Shaping a nanobody against a ThiamineS protein

The starting design is a 119-residue nanobody (VHH) modelled against a ThiamineS protein from Verrucomicrobiota, possibly one domain of it. Its three binding loops, CDR1 to CDR3, and part of its framework rest on the target's strands and the neighbouring loops and helix.

Target sequence: MQVKLLAFAQARDQLGWPERMVDCEPGETPRAILARVLPGARLETWRVAVDEEYHSWDGPIGNAREIALIPPVSGG

Starting binder: EVKLVESGGGLVQPGGSLRLSCAASGFTFSDYWMGWYRQTPGKQRDLVADISSGGRPYYGDSVKGRFTISRDNTKNTVYLQMNSLKPEDTAVYYCARIDLNPYEFKRYWGQGTQVTVSS

A model of the two together, with the target as the first chain:
């Protein structure tokens, strides 16, 4: 299924884009998806949201429409 | 209450320009990321551009180099200058306040303004 992967702040810098459609399965986790889109990313301080609700990095996304990657943000 | 009121949409020929405005009220404008999204029937809202609370802009690939987002914190207004418009830019454009708060990611939307690029 096609899911919109949305990035903010330094996540955009690392990915090179602010949003993109990504092929995902409902059983996949945000960690697994990001491992193939941005290998080696250090996620310890990042949050992930699925359909505008913060989500576990290791919980399945289900029938998500949108996944947002939210590293620590500044006013910047 | 949070209010976002878009204006400046309309009909324009390909190659033309429009400037969208979004007047914001009901919150401390300078504290929030603001953005412009667009939507065509049957599709999700796509990011056009957003601007951080500190004024740093970001653009979707399809509009980079043609559109400019800006904000005026003294007028509580965010703008989208759209140049070199193409038929593919035809959509309803929505202003958004973007909350990156610790408990949830949330966007608050205006009512939208129609932009139509046609001969």
């Amino acid at each position: 299924m096609q899911v919109k992967l949305l990035a903010f702040a330094q996540a955009r810098d690392q990915l090179g884009w602010p949003e993109r459609m990504v092929d995902c399965e409902p059983g996949e986790t945000p960690r697994a998806i990001l491992a193939r889109v941005l290998p080696g990313a250090r996620l310890e301080t990042w949050r992930v949201a699925v359909d505008e609700e913060y989500h576990s990095w290791d919980g399945p996304i289900g029938n998500a429409r949108e996944i947002a990657l939210i590293p620590p943000v500044s006013g910047g | 209450e949070v209010k976002l009121v878009e204006s400046g949409g309309g009909l324009v020929q390909p190659g033309g320009s429009l400037r969208l405005s979004c007047a914001a009220s009901g919150f401390t404008f300078s504290d929030y990321w603001m953005g412009w999204y667009r939507q065509t029937p049957g599709k999700q809202r796509d990011l056009v551009a957003d601007i951080s609370s500190g004024g740093r802009p970001y653009y979707g690939d399809s509009v980079k180099g043609r559109f400019t987002i800006s904000r005026d914190n003294t007028k509580n207004t965010v703008y989208l200058q759209m140049n070199s418009l193409k038929p593919e830019d035809t959509a309803v454009y929505y202003c958004a306040r973007i909350d990156l708060n610790p408990y949830e990611f949330k966007r608050y939307w205006g009512q939208g303004t129609q932009v139509t690029v046609s001969s």

Numbering is sequential along each chain, not an antibody scheme. In the binder, Trp33, Ile98, Leu100 and Phe105 gather around target Phe8. Binder Asp46 forms a salt bridge with target Lys4, as binder Asp50 does with target Arg12, and binder Arg107 with target Glu52 and Glu66.

All structures and effects here come from computer prediction, not measurement. Each variant changes the working design, the best binder so far.

Binder Tyr59, in CDR2, only grazes target Pro18. Does Tyr59Thr weaken the interaction with the target?

Result: No, the predicted interaction is essentially unaffected. Threonine makes no lasting contact, which suggests that the ring contributes little. The change is not kept.

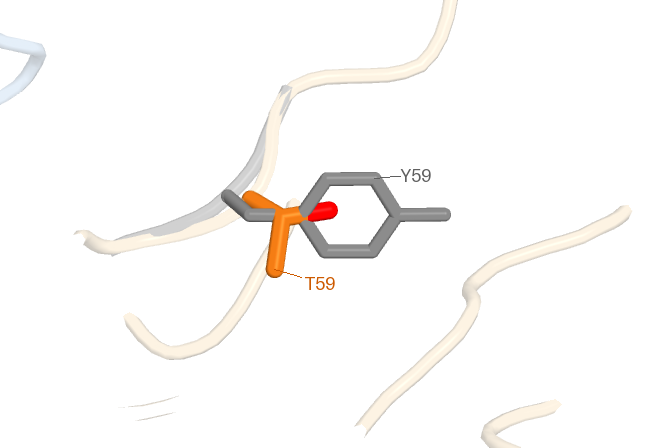
Tyr59Thr, with the old side chain gray and the new one orange; target residues, blue in other close-ups, are too distant to be drawn. Each close-up shows one of several predicted models, with close polar atoms joined by dashes; a bond that most other predictions lack is treated as absent in the text.

Binder Pro102, in CDR3, brushes target Arg47 and Tyr54. Does Pro102Gly reduce how well the binder holds on?

Result: No, the modelled hold is about the same, and proline stays. Glycine keeps those light contacts. The backbone of binder Leu100 gains a hydrogen bond to target Arg47, perhaps offsetting backbone bonds lost from binder Asn101 to target Tyr54 and from binder Arg107 to target Glu52.

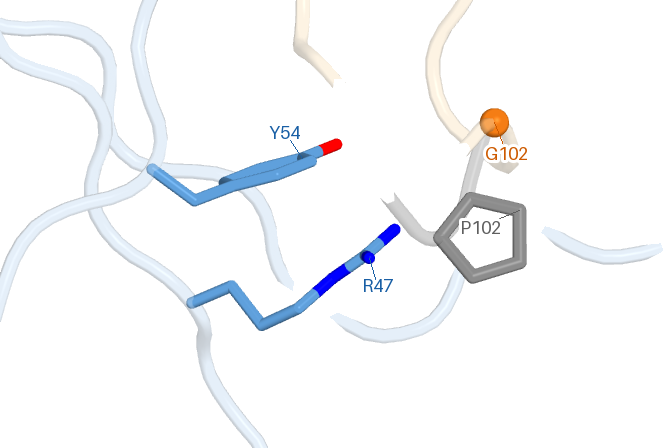
Pro102Gly beside target Arg47 and Tyr54.

Binder Leu100, in CDR3, lies against target Phe8, Ile70 and Val73. Should Leu100Ile be considered a gain-of-binding variant?

Result: Yes, it gains predicted binding and becomes the working design. Isoleucine meets target Phe8 and Val73 but no longer Ile70, so the contacts do not explain the gain. A side chain that branches nearer the backbone may steady the loop against this hydrophobic patch.

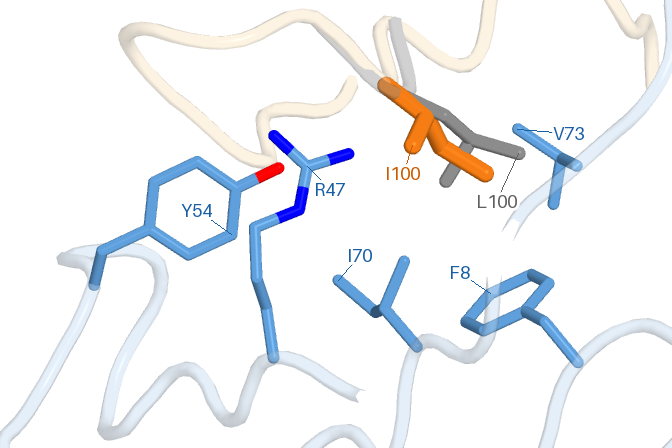
Leu100Ile among target Phe8, Arg47, Tyr54, Ile70 and Val73.

Binder Trp33, in CDR1, rests on target Phe8, while binder Arg107, in CDR3, pairs with target Glu52 and Glu66. Do Trp33Tyr and Arg107Lys together impair binding?

Result: Yes, predicted binding is impaired, and both are set aside. Lysine preserves the salt bridges and the backbone hydrogen bond, but tyrosine loses steady contact, and binder Ile100 parts from target Val73. Lost hydrophobic packing is a plausible cause, though neither change is tested alone.

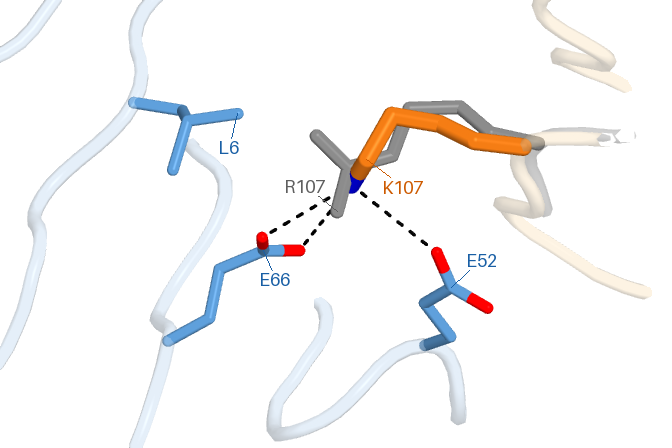
Arg107Lys with target Leu6, Glu52 and Glu66.

Binder Ile100 touches target Phe8 and Val73. Further along CDR3, Phe105 nestles among target Phe8, Ala49, Glu52, Tyr54, Ala68 and Ile70. Does Ile100Tyr with Phe105Leu weaken or strengthen binding?

Result: It greatly weakens predicted binding and is dropped. The binder can no longer be placed reliably on the target. Tyrosine may crowd one site, or leucine may underfill the other, but this pair cannot separate the two.

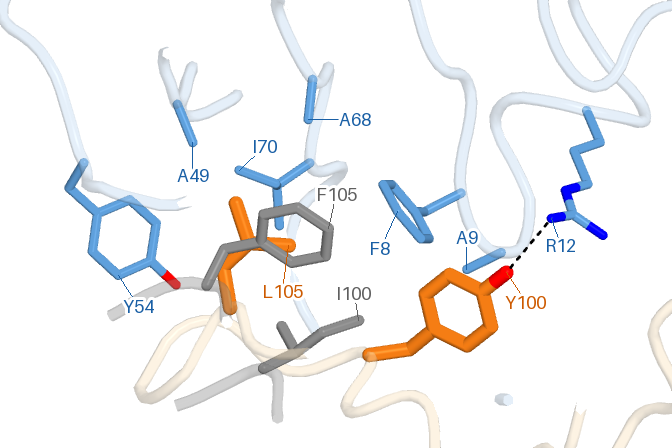
Ile100Tyr and Phe105Leu near target Phe8, Ala49, Tyr54 and Ile70.

The ring of binder Phe105 spans a largely nonpolar surface that includes target Phe8, Ala49 and Ile70. Does Phe105Ile alone weaken the interaction?

Result: Yes, the computed interaction is far weaker, so phenylalanine stays. No dependable arrangement of the complex emerges. Since isoleucine is also hydrophobic, the site seems to need the ring's size or flat shape as well.

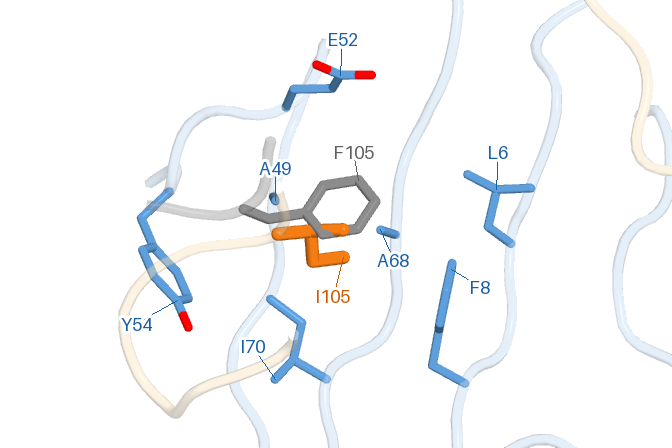
Phe105Ile among target Leu6, Phe8, Ala49, Glu52, Tyr54, Ala68 and Ile70.

In CDR3, binder Pro102 lightly touches target Arg47 and Tyr54, and binder Lys106 just reaches target Glu52. Do Pro102Gly and Lys106Arg together reduce the binder's hold?

Result: Yes, the predicted hold is reduced, and neither is kept. The glycine backbone bonds to target Arg47, arginine forms a salt bridge with target Glu52, and binder Gln44 meets target Arg65. However, binder Asn101 and Glu104 lose backbone hydrogen bonds to target Tyr54. The rearranged loop may give up more than it gains.

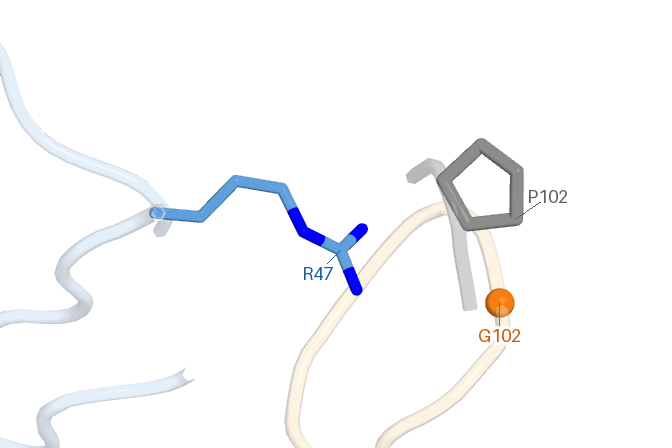
Pro102Gly next to target Arg47.

Binder Ser53, in CDR2, hydrogen-bonds to the backbone of target Gly75, and binder Phe105 covers the patch around target Ala49 and Ile70. Should Ser53Thr with Phe105Pro be considered a gain-of-binding variant?

Result: No, predicted binding falls sharply, and the pair is discarded. The binder's placement becomes uncertain. Proline removes the aromatic ring and restricts the backbone, which could account for the loss, although the part played by threonine is unknown.

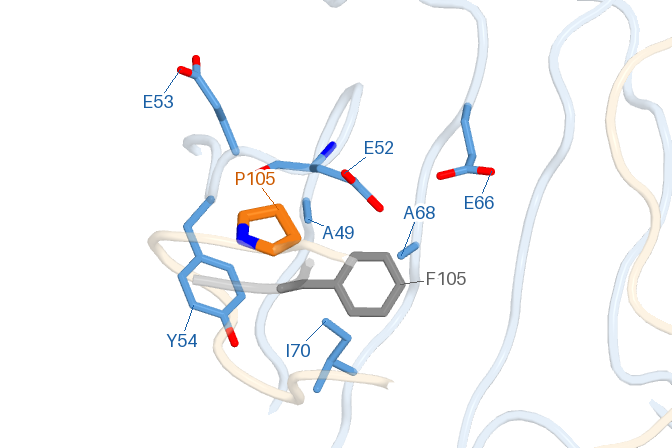
Phe105Pro laid onto the working design's pose, near target Ala49, Glu52, Tyr54, Ala68 and Ile70.

Binder Tyr58, in CDR2, leans on Arg12 in a target helix. Does Tyr58His impair binding?

Result: No, predicted binding is left intact. Histidine still lies against target Arg12 and adds a hydrogen bond to it. Such a bond may earn little because it replaces bonds to water. Tyrosine stays.

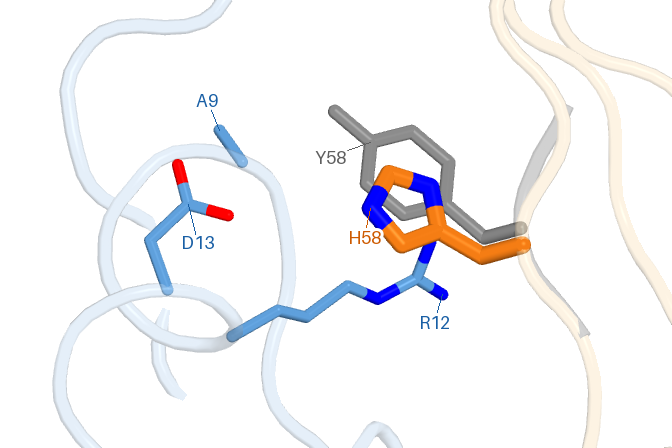
Tyr58His with target Ala9, Arg12 and Asp13.

Binder Phe105 reaches both target Phe8 and target Tyr54, along with the small alanines nearby. Does Phe105Val weaken or strengthen binding?

Result: It weakens computed binding severely and is not adopted. The prediction offers no trustworthy binding position. Valine is smaller still than isoleucine and probably leaves much of the patch uncovered.

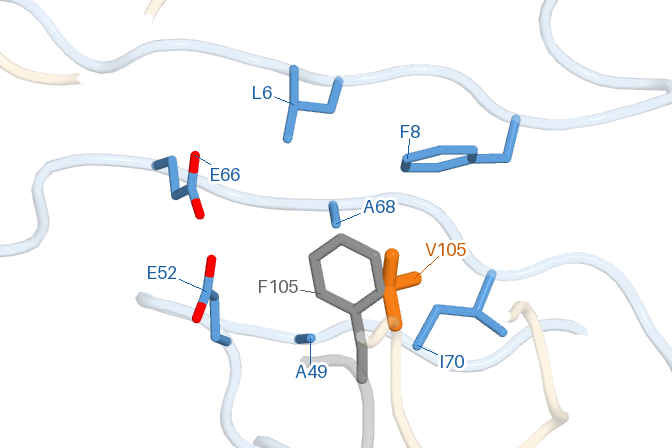
Phe105Val among target Leu6, Phe8, Ala49, Glu52, Glu66, Ala68 and Ile70.

Binder Asp31, in CDR1, has no regular partner on the target, whereas binder Phe105 sits against target Phe8, Tyr54 and their neighbours. Do Asp31Asn and Phe105Leu together weaken the interaction?

Result: Yes, the predicted interaction is much weaker, with no reliable docking, and both are dropped. Leucine is the likelier cause, given the other losses at position 105, but it is not isolated here.

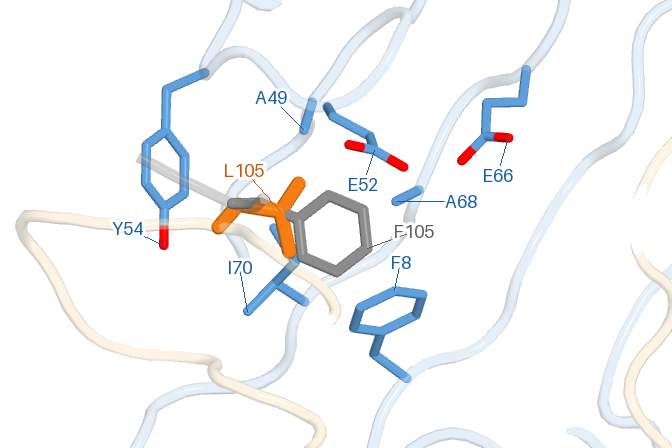
Phe105Leu with target Phe8, Ala49, Glu52, Tyr54, Glu66, Ala68 and Ile70.

Binder Arg56, in CDR2, makes no persistent contact with the target. Does Arg56Asn reduce how well the binder holds on?

Result: No, the modelled hold becomes firmer, and Asn56 joins Ile100 in the working design. Asparagine makes no persistent contact either, so the contacts leave this gain unexplained. An effect on loop shape or charge is possible.

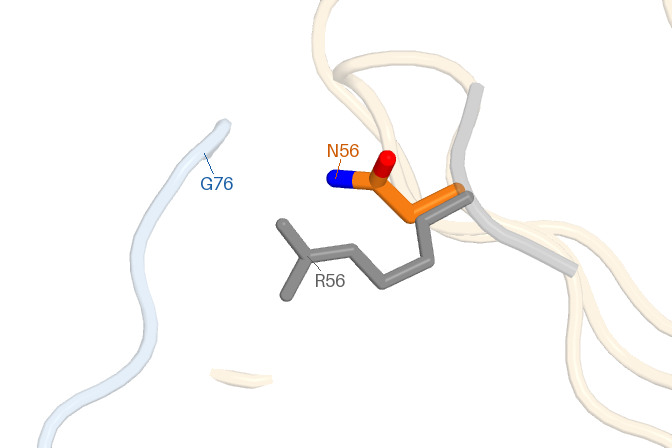
Arg56Asn near target Gly76.

Binder Phe105 touches acidic target Glu52 as well as nonpolar target Phe8, Ala49, Ala68 and Ile70. Should Phe105Arg be considered a gain-of-binding variant?

Result: No, it is predicted to lose binding heavily and is not kept. The complex has no convincing geometry. A nearby glutamate apparently cannot compensate for replacing the ring with a flexible, charged chain on a mostly hydrophobic surface.

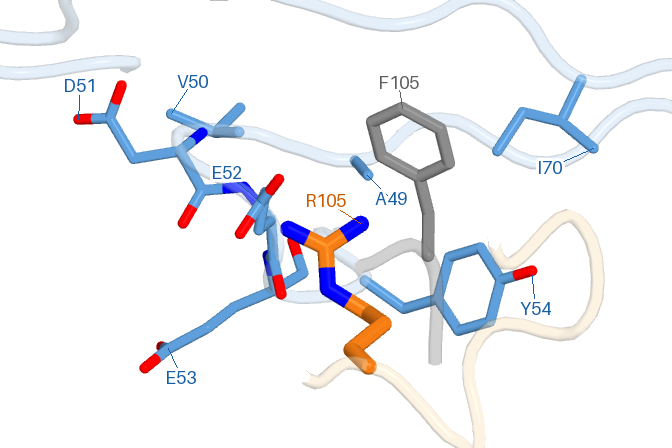
Phe105Arg laid onto the working design's pose, beside target Ala49 through Tyr54 and Ile70.

Binder Ser52, in CDR2, does not consistently touch the target. Does Ser52Thr impair binding?

Result: No, binding is expected to stay about the same. Threonine also finds no steady partner, so its extra methyl group seems to be simply tolerated. The working design is unchanged.

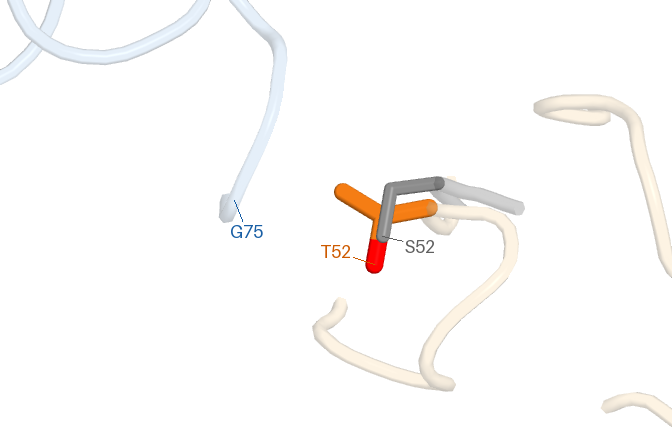
Ser52Thr near target Gly75.

Binder Ile100 presses against target Phe8 and Val73. Does Ile100Gln weaken or strengthen binding?

Result: It weakens predicted binding greatly, and isoleucine stays. Where the binder sits becomes unclear. A polar amide probably pays to shed water here without finding hydrogen-bond partners among these nonpolar side chains.

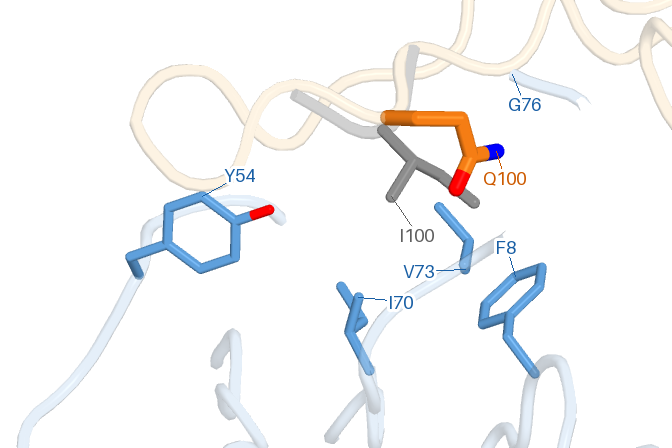
Ile100Gln laid onto the working design's pose, with target Phe8, Tyr54, Ile70, Val73 and Gly76.

Binder Tyr58 now rests on target Arg12 and Pro18, and binder Tyr59 skims that same proline. Do Tyr58Ile and Tyr59Phe together weaken the interaction?

Result: No, the computed interaction is essentially unaffected, and the pair is not carried forward. Both replacements keep the earlier contacts. This part of the interface appears to require neither a ring at binder position 58 nor the tyrosine hydroxyls.

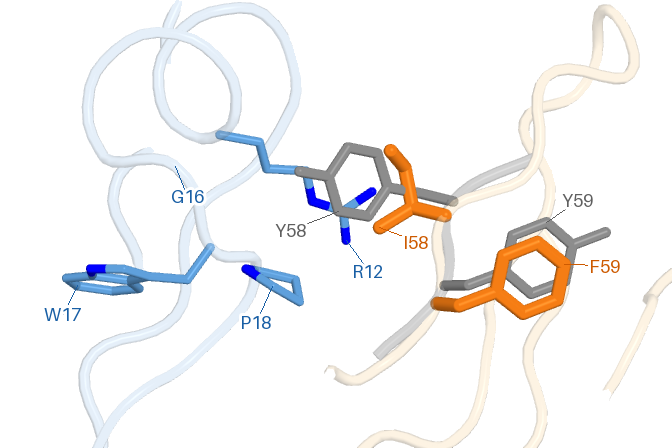
Tyr58Ile and Tyr59Phe with target Arg12, Gly16, Trp17 and Pro18.

Binder Ser52 lacks a steady contact, while the backbone of binder Glu104, in CDR3, hydrogen-bonds to target Tyr54. Do Ser52Thr and Glu104Leu together reduce the binder's hold?

Result: No, the predicted hold becomes firmer, and both enter the working design. Threonine brushes target Gly76, leucine only grazes target Tyr54 without the hydrogen bond, and binder Ile100 gains contact with target Ile70. Because Ser52Thr alone is neutral, the gain probably comes from Glu104Leu or from the combination. The loop may settle better onto the hydrophobic patch.

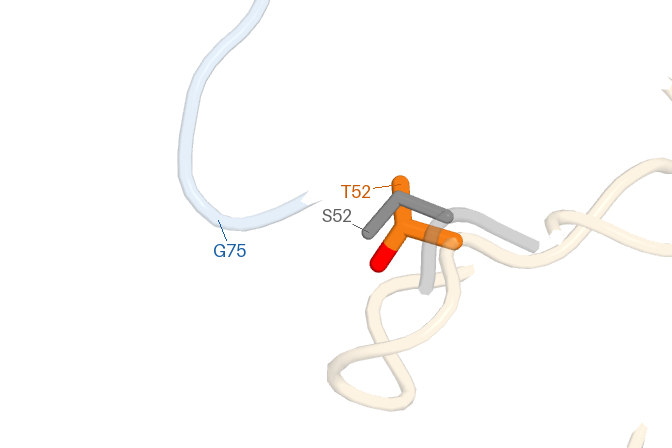
Ser52Thr beside target Gly75.

The backbone of binder Pro102 now hydrogen-bonds to target Arg47, and binder Lys106 lightly touches target Glu52. In this setting, should Pro102Gly with Lys106Arg be considered a gain-of-binding variant?

Result: No, it again loses predicted binding and is set aside. Glycine keeps the backbone bond and arginine only skims target Glu52, while binder Phe105 loses contact with target Tyr54. Both tests of this pair disturb contacts with that tyrosine, which suggests that they matter.

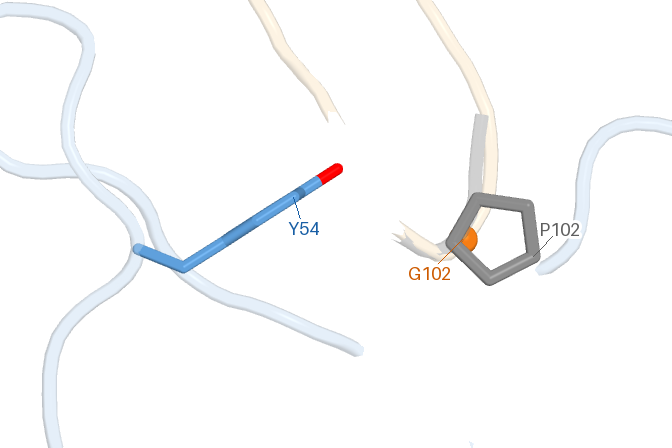
Pro102Gly near target Tyr54.

The best design overall carries Ser52Thr, Arg56Asn, Leu100Ile and Glu104Leu. Its predicted binding is far better than that of the starting design, though confidence in the modelled interface is only moderate.

Final binder: EVKLVESGGGLVQPGGSLRLSCAASGFTFSDYWMGWYRQTPGKQRDLVADITSGGNPYYGDSVKGRFTISRDNTKNTVYLQMNSLKPEDTAVYYCARIDINPYLFKRYWGQGTQVTVSS

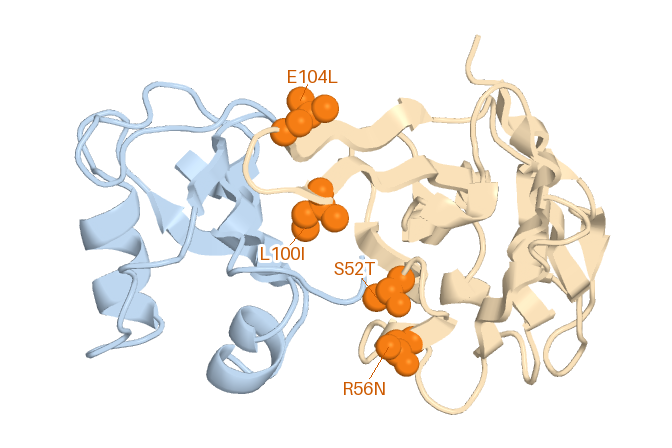
The final complex, with the target pale blue, the binder pale orange and side chains that differ from the start as orange spheres.

The predictions favor, above all, a CDR3 that fits the hydrophobic surface around target Phe8 and Ile70. Binder position 105 calls for phenylalanine: every variant that replaces it, whether with an aliphatic residue, proline or arginine, fares far worse, though other aromatics are untested. At binder position 100, isoleucine is favored over leucine, and polar glutamine is strongly disfavored.

Around this core, the favored design keeps binder Trp33 against target Phe8, CDR3 backbone bonds to target Arg47 and Tyr54, and salt bridges from binder Asp46, Asp50 and Arg107, although none is tested in isolation. The predictions also favor asparagine at binder position 56 and leucine at 104 together with threonine at 52, while positions 58 and 59 tolerate the substitutions tried. They argue against pairing Trp33Tyr with Arg107Lys or Pro102Gly with Lys106Arg, and most strongly against losing the ring at 105 or putting a polar side chain into the hydrophobic core.